# A nanobody against a bacterial polyketide cyclase

The binder covers a patch of a bacterial polyketide cyclase where strands and their connecting loops lie beside a helix. The patch mixes nonpolar side chains with charged ones.

Target sequence: MASIVREIIVDAPPESVWATVGDFAGGAQRIAPGVFVDCRVEEGDVRALMFADGKIVRERLIARDEQSRRIVWGWLGDEVTHDNTSMQVFAEGEGRSRLVWIHDTLPDELGAWLAAAMDHLVPVFQQTLATEAKPT

Starting nanobody (VHH): EVQLVESGGGLVQPGGSLRLSCAASGFTFSDYAMSWVRQAPGKGLEWIGRIEKDGKTYYNPSLQSLVTISRDNSKNTLYLQMNSLRAEDTATYYCARGFLVYGDLDYWGQGTTVTVSS

This is the structural model for those sequences.
Amino acid sequence: MASIVREIIVDAPPESVWATVGDFAGGAQRIAPGVFVDCRVEEGDVRALMFADGKIVRERLIARDEQSRRIVWGWLGDEVTHDNTSMQVFAEGEGRSRLVWIHDTLPDELGAWLAAAMDHLVPVFQQTLATEAKPT
Amino acid sequence: EVQLVESGGGLVQPGGSLRLSCAASGFTFSDYAMSWVRQAPGKGLEWIGRIEKDGKTYYNPSLQSLVTISRDNSKNTLYLQMNSLRAEDTATYYCARGFLVYGDLDYWGQGTTVTVSS
């Protein structure tokens, strides 16, 4: 199983980061608007995300816990036999947060591709989540 | 450095046709999937279509009858042919480079503006 972990320090308080990250229906498009151009909620706790290149991925919500600020979903692609993706928001002090992002995915061959995709998105999430925290 | 430069935009009458070009440099063009995306004034991004490294094309179903994407790898150029243009096709048109098998577009042109108006 490919298991990939990234930790992102965000210049925003945990409740602000969680307001976006924990919003399964709308959070993905808000966190990465130049990456996801559409998001639709379907039956069965599924979201359909369209990337800017027109490809669509579907993800099922597995778990969401307000107290621990943790959300978990699974990628439902034909190329995937198992996926468990989580994001969890921790306080980092000084009005900052630590976002822990984990993919646990089969088959193992997806690991290098997922790591590259996650590395590309880390700075996007970091910038967007900090910007969303500074309204007003 | 990666550069993508769109050209061929301008004013066109309703029902008219227009061909946009995207000149690519700073990378091995034939190794990458390429996409066209547009943004109408005050609207979000709308995917038009994608052409893969092998020339296979995929289109937004709502635009499929109006657009054709092609590439000339010998000229490092991506093309968008648009036909039967309507006022709602007024937008800035971007070419962009595919990053991975799925999803993300890592380099974007500055866009070329198409205005469909009598």
């Amino acid at each position: 199983m490919a298991s990939i972990v990234r930790e992102i320090i965000v210049d925003a308080p945990p409740e602000s980061v969680w307001a976006t990250v924990g919003d399964f229906a709308g959070g993905a498009q808000r966190i990465a608007p130049g990456v996801f151009v559409d998001c639709r909620v379907e039956e069965g706790d599924v979201r359909a995300l369209m990337f800017a290149d027109g490809k669509i991925v579907r993800e099922r919500l597995i778990a969401r816990d307000e107290q621990s600020r943790r959300i978990v979903w699974g990628w439902l692609g034909d190329e995937v036999t198992h996926d468990n993706t989580s994001m969890q928001v921790f306080a980092e002090g000084e009005g900052r947060s630590r976002l822990v992002w984990i993919h646990d995915t089969l088959p193992d061959e997806l690991g290098a591709w997922l790591a590259a995709a996650m590395d590309h998105l880390v700075p996007v999430f970091q910038q967007t989540l900090a910007t969303e925290a500074k309204p007003t | 450095e990666v550069q993508l430069v769109e050209s061929g935009g301008g004013l066109v009458q309703p029902g008219g046709s227009l061909r946009l070009s995207c000149a690519a440099s700073g990378f091995t063009f034939s190794d990458y999937a390429m996409s066209w995306v547009r943004q109408a004034p005050g609207k979000g991004l709308e995917w038009i279509g994608r052409i893969e490294k092998d020339g296979k094309t995929y289109y937004n179903p709502s635009l499929q009858s109006l657009v054709t994407i092609s590439r000339d790898n010998s000229k490092n150029t991506l093309y968008l042919q648009m036909n039967s243009l309507r006022a709602e096709d007024t937008a800035t048109y971007y070419c962009a480079r595919g990053f991975l098998v799925y999803g993300d577009l890592d380099y974007w042109g500055q866009g070329t503006t198409v205005t469909v108006s009598s």

Numbering runs sequentially along each chain and follows no antibody scheme. None of these binders has been made or assayed; all structures and binding effects are predictions.

At the start, the binder's framework residues L45, W47 and W108, with R50 of CDR2, cover target V37 and the stretch from A52 to K55. CDR3 reaches both that stretch and the target helix carrying W113, A116, A117 and H120. Each variant makes one substitution in the template, meaning the best design so far, and is compared with it.

## CDR3 between the target's loop and helix

Binder D104 in CDR3 touches target V35 and hydrogen-bonds to H120. What does D104I do?

Result: A predicted gain, and D104I enters the template. Isoleucine lies against target F51, A117 and H120. The hydrogen bond to H120 goes, as does a backbone bond between binder G103 and target D53. This largely nonpolar site probably suits a hydrocarbon better than a charge that must shed water.

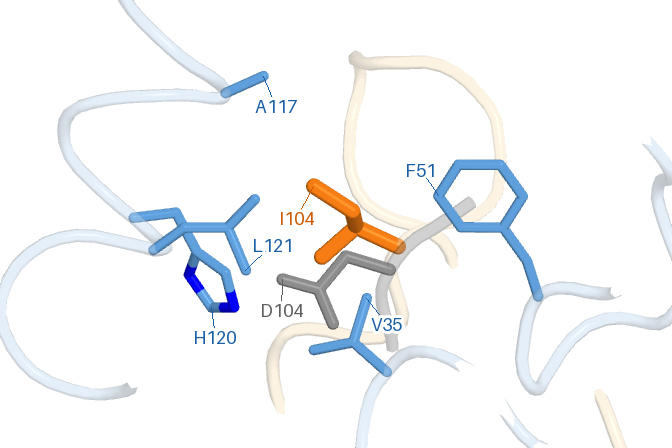
D104I, with the old side chain in gray, the new one in orange, and target V35, F51, A117, H120 and L121 in blue. Only one of the repeated predictions is pictured each time, with dashes for its possible hydrogen bonds; the text counts only contacts that most of the models share.

Binder F99 in CDR3 rests on target A116. How does F99L compare?

Result: The prediction is about level, so F99 stays. Leucine reaches target W113, A116 and A117. Elsewhere, binder Y32 and L100 meet W113 and binder R50 forms a salt bridge with target D53, while binder S35, L45 and W108 lose their contacts. These shifts may cancel.

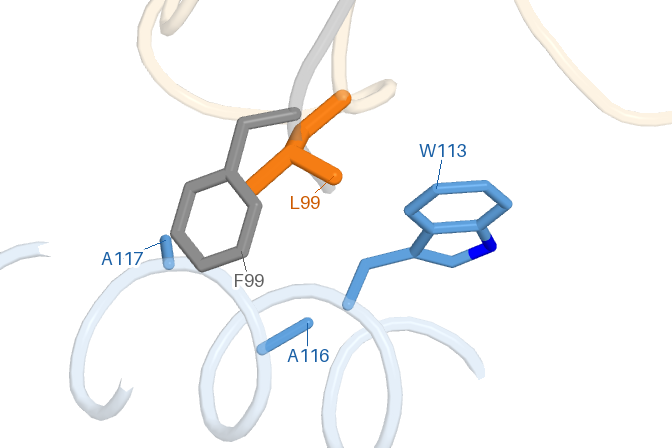
F99L beside target W113, A116 and A117, with the old binder overlaid on the new pose.

Binder L105 in CDR3 covers target loop residues A52 and D53. What follows from L105G?

Result: A large predicted loss. The variant has no reliable placement on the target, so its contacts are unknown. Glycine removes the side chain and loosens the backbone, and either could be costly.

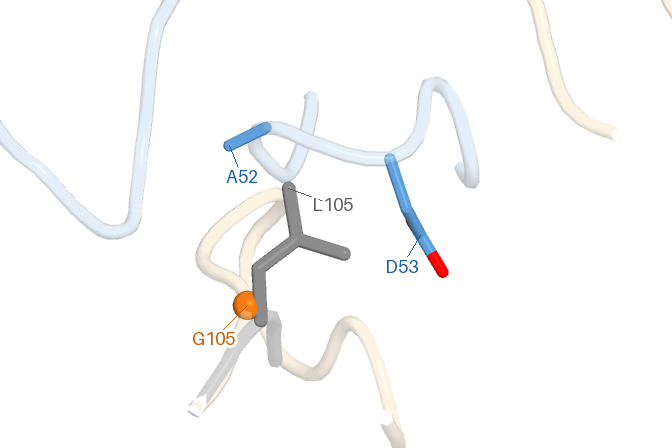
L105G overlaid on the template's pose, near target A52 and D53.

In the template, binder Y102 in CDR3 touches target V57 and W113. What is the effect of Y102T?

Result: This variant comes out ahead in the prediction and becomes the template. Threonine sits against target W113 and A117, and the backbone bond from binder G103 to target D53 returns, although binder S35 leaves D53 and binder V101 leaves W113. The smaller side chain may let CDR3 settle more comfortably between loop and helix.

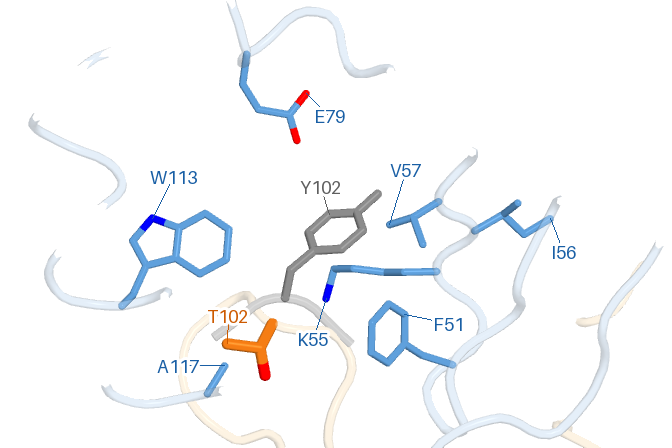
Y102T among target F51, K55, V57, E79, W113 and A117.

## CDR1 beside the target's loop

Binder A33 in CDR1 has no consistent contact with the target. How does A33E fare?

Result: There is little predicted change, and the template keeps A33. Glutamate forms a salt bridge with target K55 but also approaches the negative D53, so attraction and repulsion may offset each other. Binder S35 regains D53 and binder L100 adds a backbone hydrogen bond to target W113, while binder G103 loses its bond to D53.

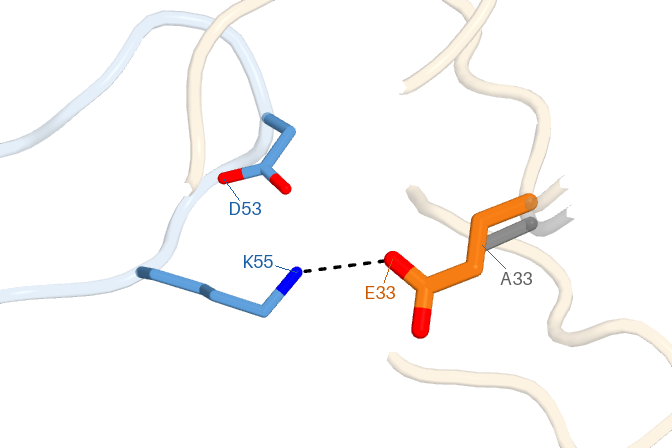
A33E with target D53 and K55.

## The nonpolar side chains of CDR3

Binder I104 now nestles among target F51, A117, H120 and L121. What happens with I104W?

Result: The variant comes out far behind in the prediction, with no dependable binding arrangement. Tryptophan is also hydrophobic, but its broad, rigid rings probably exceed the room available.

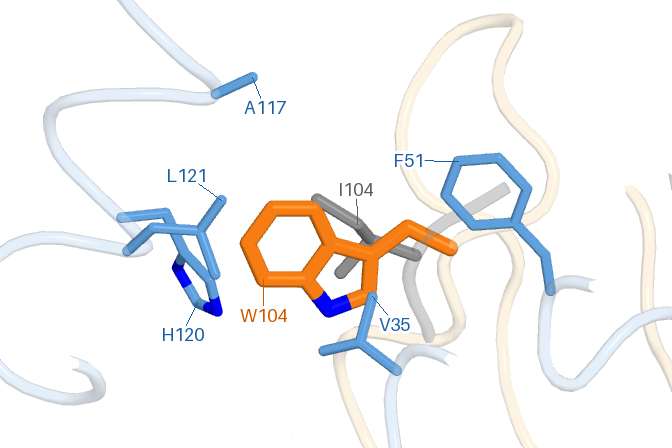
I104W amid target V35, F51, A117, H120 and L121.

Binder L105 still lies over target A52 and D53. What does L105F bring?

Result: The predicted loss is large, and the binder's position becomes uncertain. Since glycine also falls far behind, the site seems to need leucine's size and branched shape, which a flat ring does not reproduce.

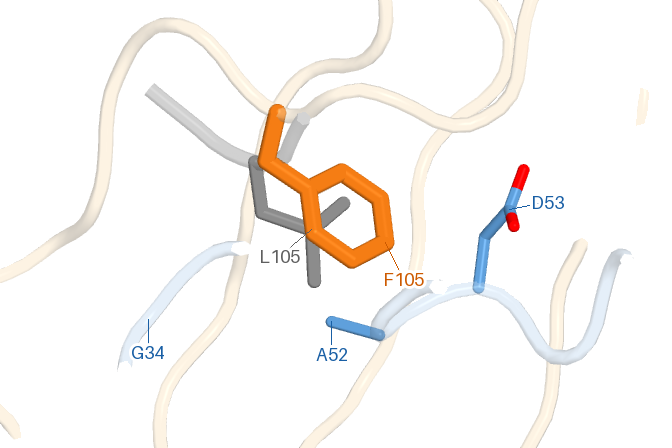
L105F next to target G34, A52 and D53.

The ring of binder F99 leans on target A116. How does F99S perform?

Result: It falls far behind in the prediction, and no clear complex emerges. Leucine is tolerated here, which suggests that small, polar serine lacks the necessary nonpolar bulk.

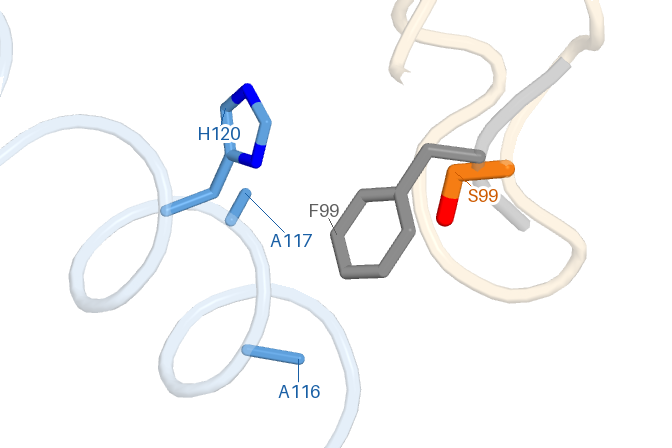
F99S overlaid on the template's pose, with target A116, A117 and H120.

## The middle of CDR3

Binder G103 hydrogen-bonds, backbone to backbone, with target D53. What does adding a methyl group through G103A do?

Result: It brings a large predicted loss, leaving no trustworthy pose. There may be no room for a side chain, or the loop may need backbone angles that only glycine adopts easily.

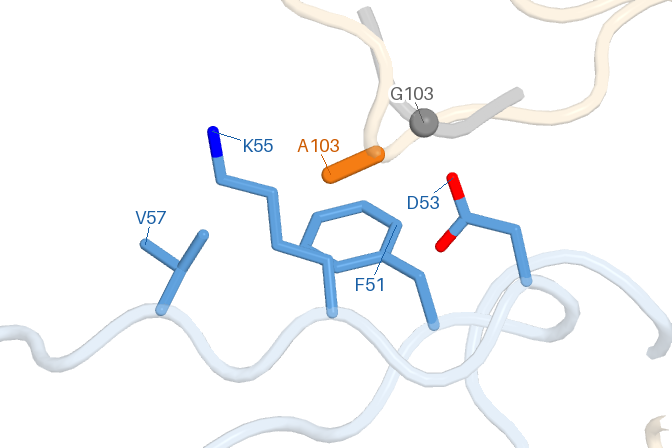
G103A near target F51, D53, K55 and V57.

G103R puts a positive side chain on the binder residue whose backbone bonds to the acidic target D53. How does it compare?

Result: Arginine comes out far behind in the prediction, and the binder cannot be placed with confidence. Any charge attraction apparently fails to repay the cost of replacing glycine.

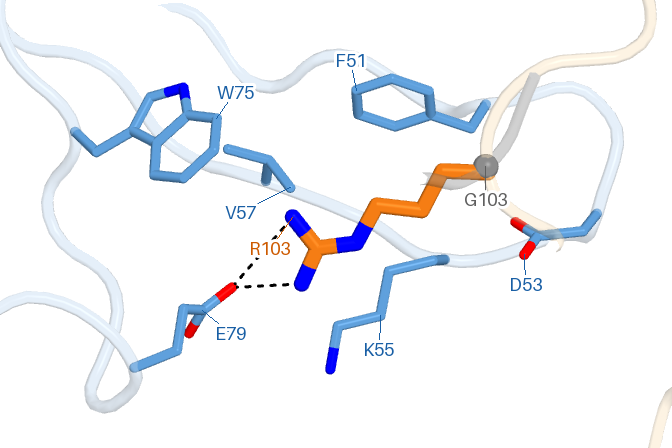
G103R with target F51, D53, K55, V57, W75 and E79.

What about G103Y, which adds an aromatic ring at that same backbone contact with target D53?

Result: Another large predicted loss, with the binding geometry unresolved. If a methyl group is enough to crowd or strain this loop, a ring probably does so too.

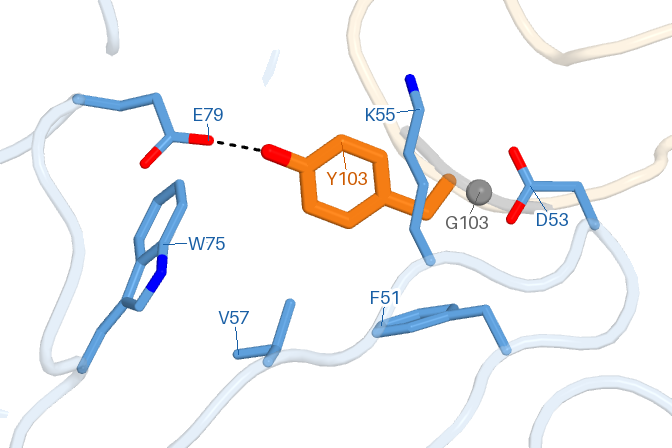
G103Y among target F51, D53, K55, V57, W75 and E79.

Binder V101 only grazes target K55. What comes of V101G?

Result: A predicted gain, so V101G joins D104I and Y102T in the template. Glycine merely brushes target K55 and W113, but neighbouring binder L100 gains a backbone hydrogen bond to W113. Valine appears to add little packing, and a more flexible backbone may allow that bond to form.

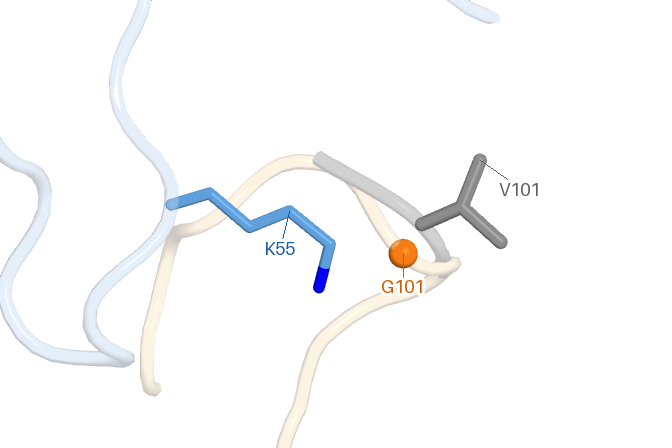
V101G beside target K55.

## CDR3 along the helix and across to the loop

In the updated template, binder F99 still meets target A116. What does F99P do?

Result: The prediction puts it far behind, without a well-defined complex. Proline offers less nonpolar reach, restricts the backbone and lacks an amide hydrogen, so it may disturb both packing and loop shape.

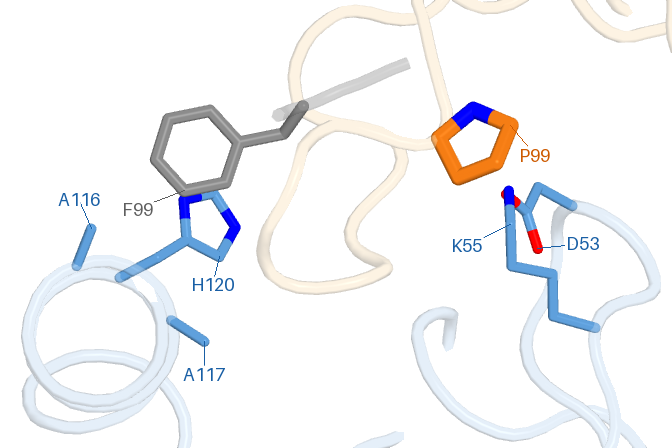
F99P overlaid on the template's pose, with target D53, K55, A116, A117 and H120.

Binder G103 keeps its backbone bond to target D53. With glycine now at binder position 101, how does G103V fare?

Result: The predicted loss is large, and no placement is convincing. Valine follows alanine, arginine and tyrosine, which points to a need for glycine itself.

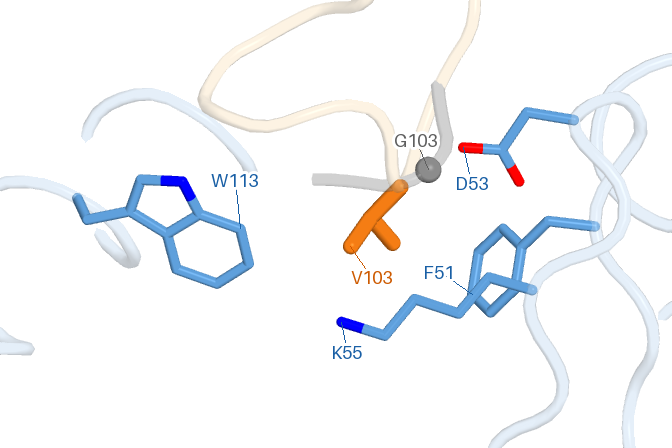
G103V near target F51, D53, K55 and W113.

F99M exchanges the binder's ring on target A116 for a flexible nonpolar chain. What is the effect?

Result: Methionine comes out behind in the prediction, so F99 stays. It touches target H120 as well as A116, so the contacts do not explain the loss. Its flexible chain may cost more to hold still than phenylalanine or leucine.

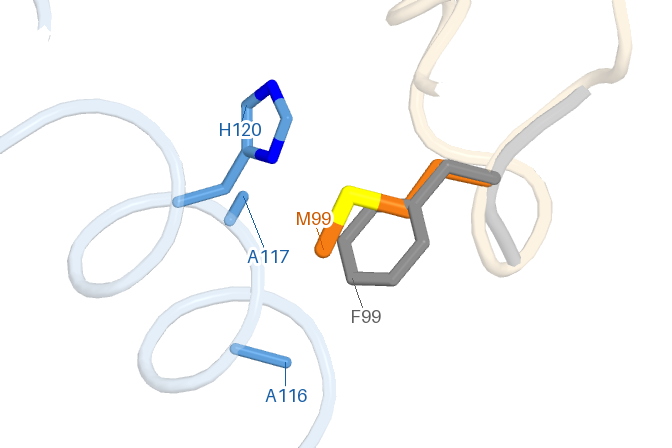
F99M alongside target A116, A117 and H120.

Binder T102 sits against target W113 and A117. What happens with T102I?

Result: A large predicted loss, and T102 is retained. Isoleucine touches the same target residues, so the contacts offer no explanation. Since threonine also outranks tyrosine, small size, perhaps together with a hydroxyl near the backbone, may be what matters.

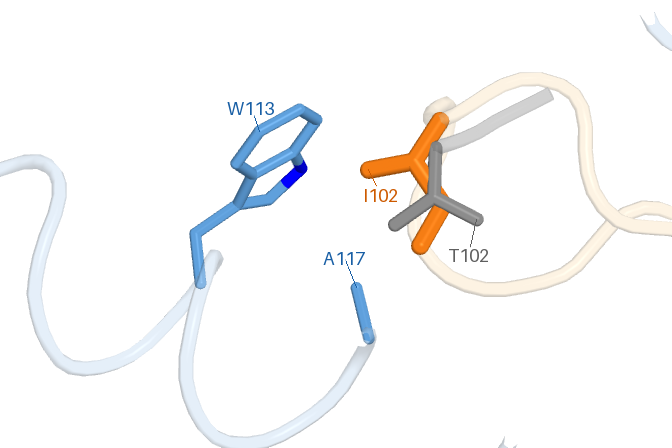
T102I against target W113 and A117.

## The whole interface

The best design carries V101G, Y102T and D104I. It comes out far ahead of the start in the prediction, and its interface is modelled with confidence.

Its sequence: EVQLVESGGGLVQPGGSLRLSCAASGFTFSDYAMSWVRQAPGKGLEWIGRIEKDGKTYYNPSLQSLVTISRDNSKNTLYLQMNSLRAEDTATYYCARGFLGTGILDYWGQGTTVTVSS

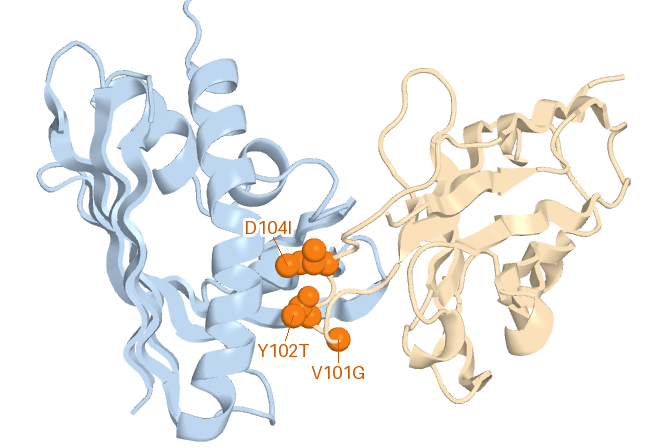
The whole final complex, with the target in pale blue, the binder in pale orange and the side chains that differ from the start as orange spheres.

Against this target, the predictions favor nonpolar CDR3 side chains of well-matched size. Binder position 104 prefers isoleucine among target F51, A117, H120 and L121, and position 105 prefers leucine over target A52 and D53. Position 99, on target A116, takes phenylalanine, with leucine about equal in the template where it is tried.

Between these positions, the predictions favor small residues: glycine at 101, threonine at 102 and glycine at 103. This pattern accompanies backbone hydrogen bonds from binder L100 to target W113 and from binder G103 to target D53. Binder L45, W47, R50 and W108 complete the modelled interface, though no variant tests them.

The choices to avoid, as predicted, are aspartate or tryptophan at 104, glycine or phenylalanine at 105, serine, proline or methionine at 99, bulkier residues at 102, and a side chain at 103. A negative charge aimed at target K55 from position 33 brings no predicted benefit, perhaps because target D53 lies so close.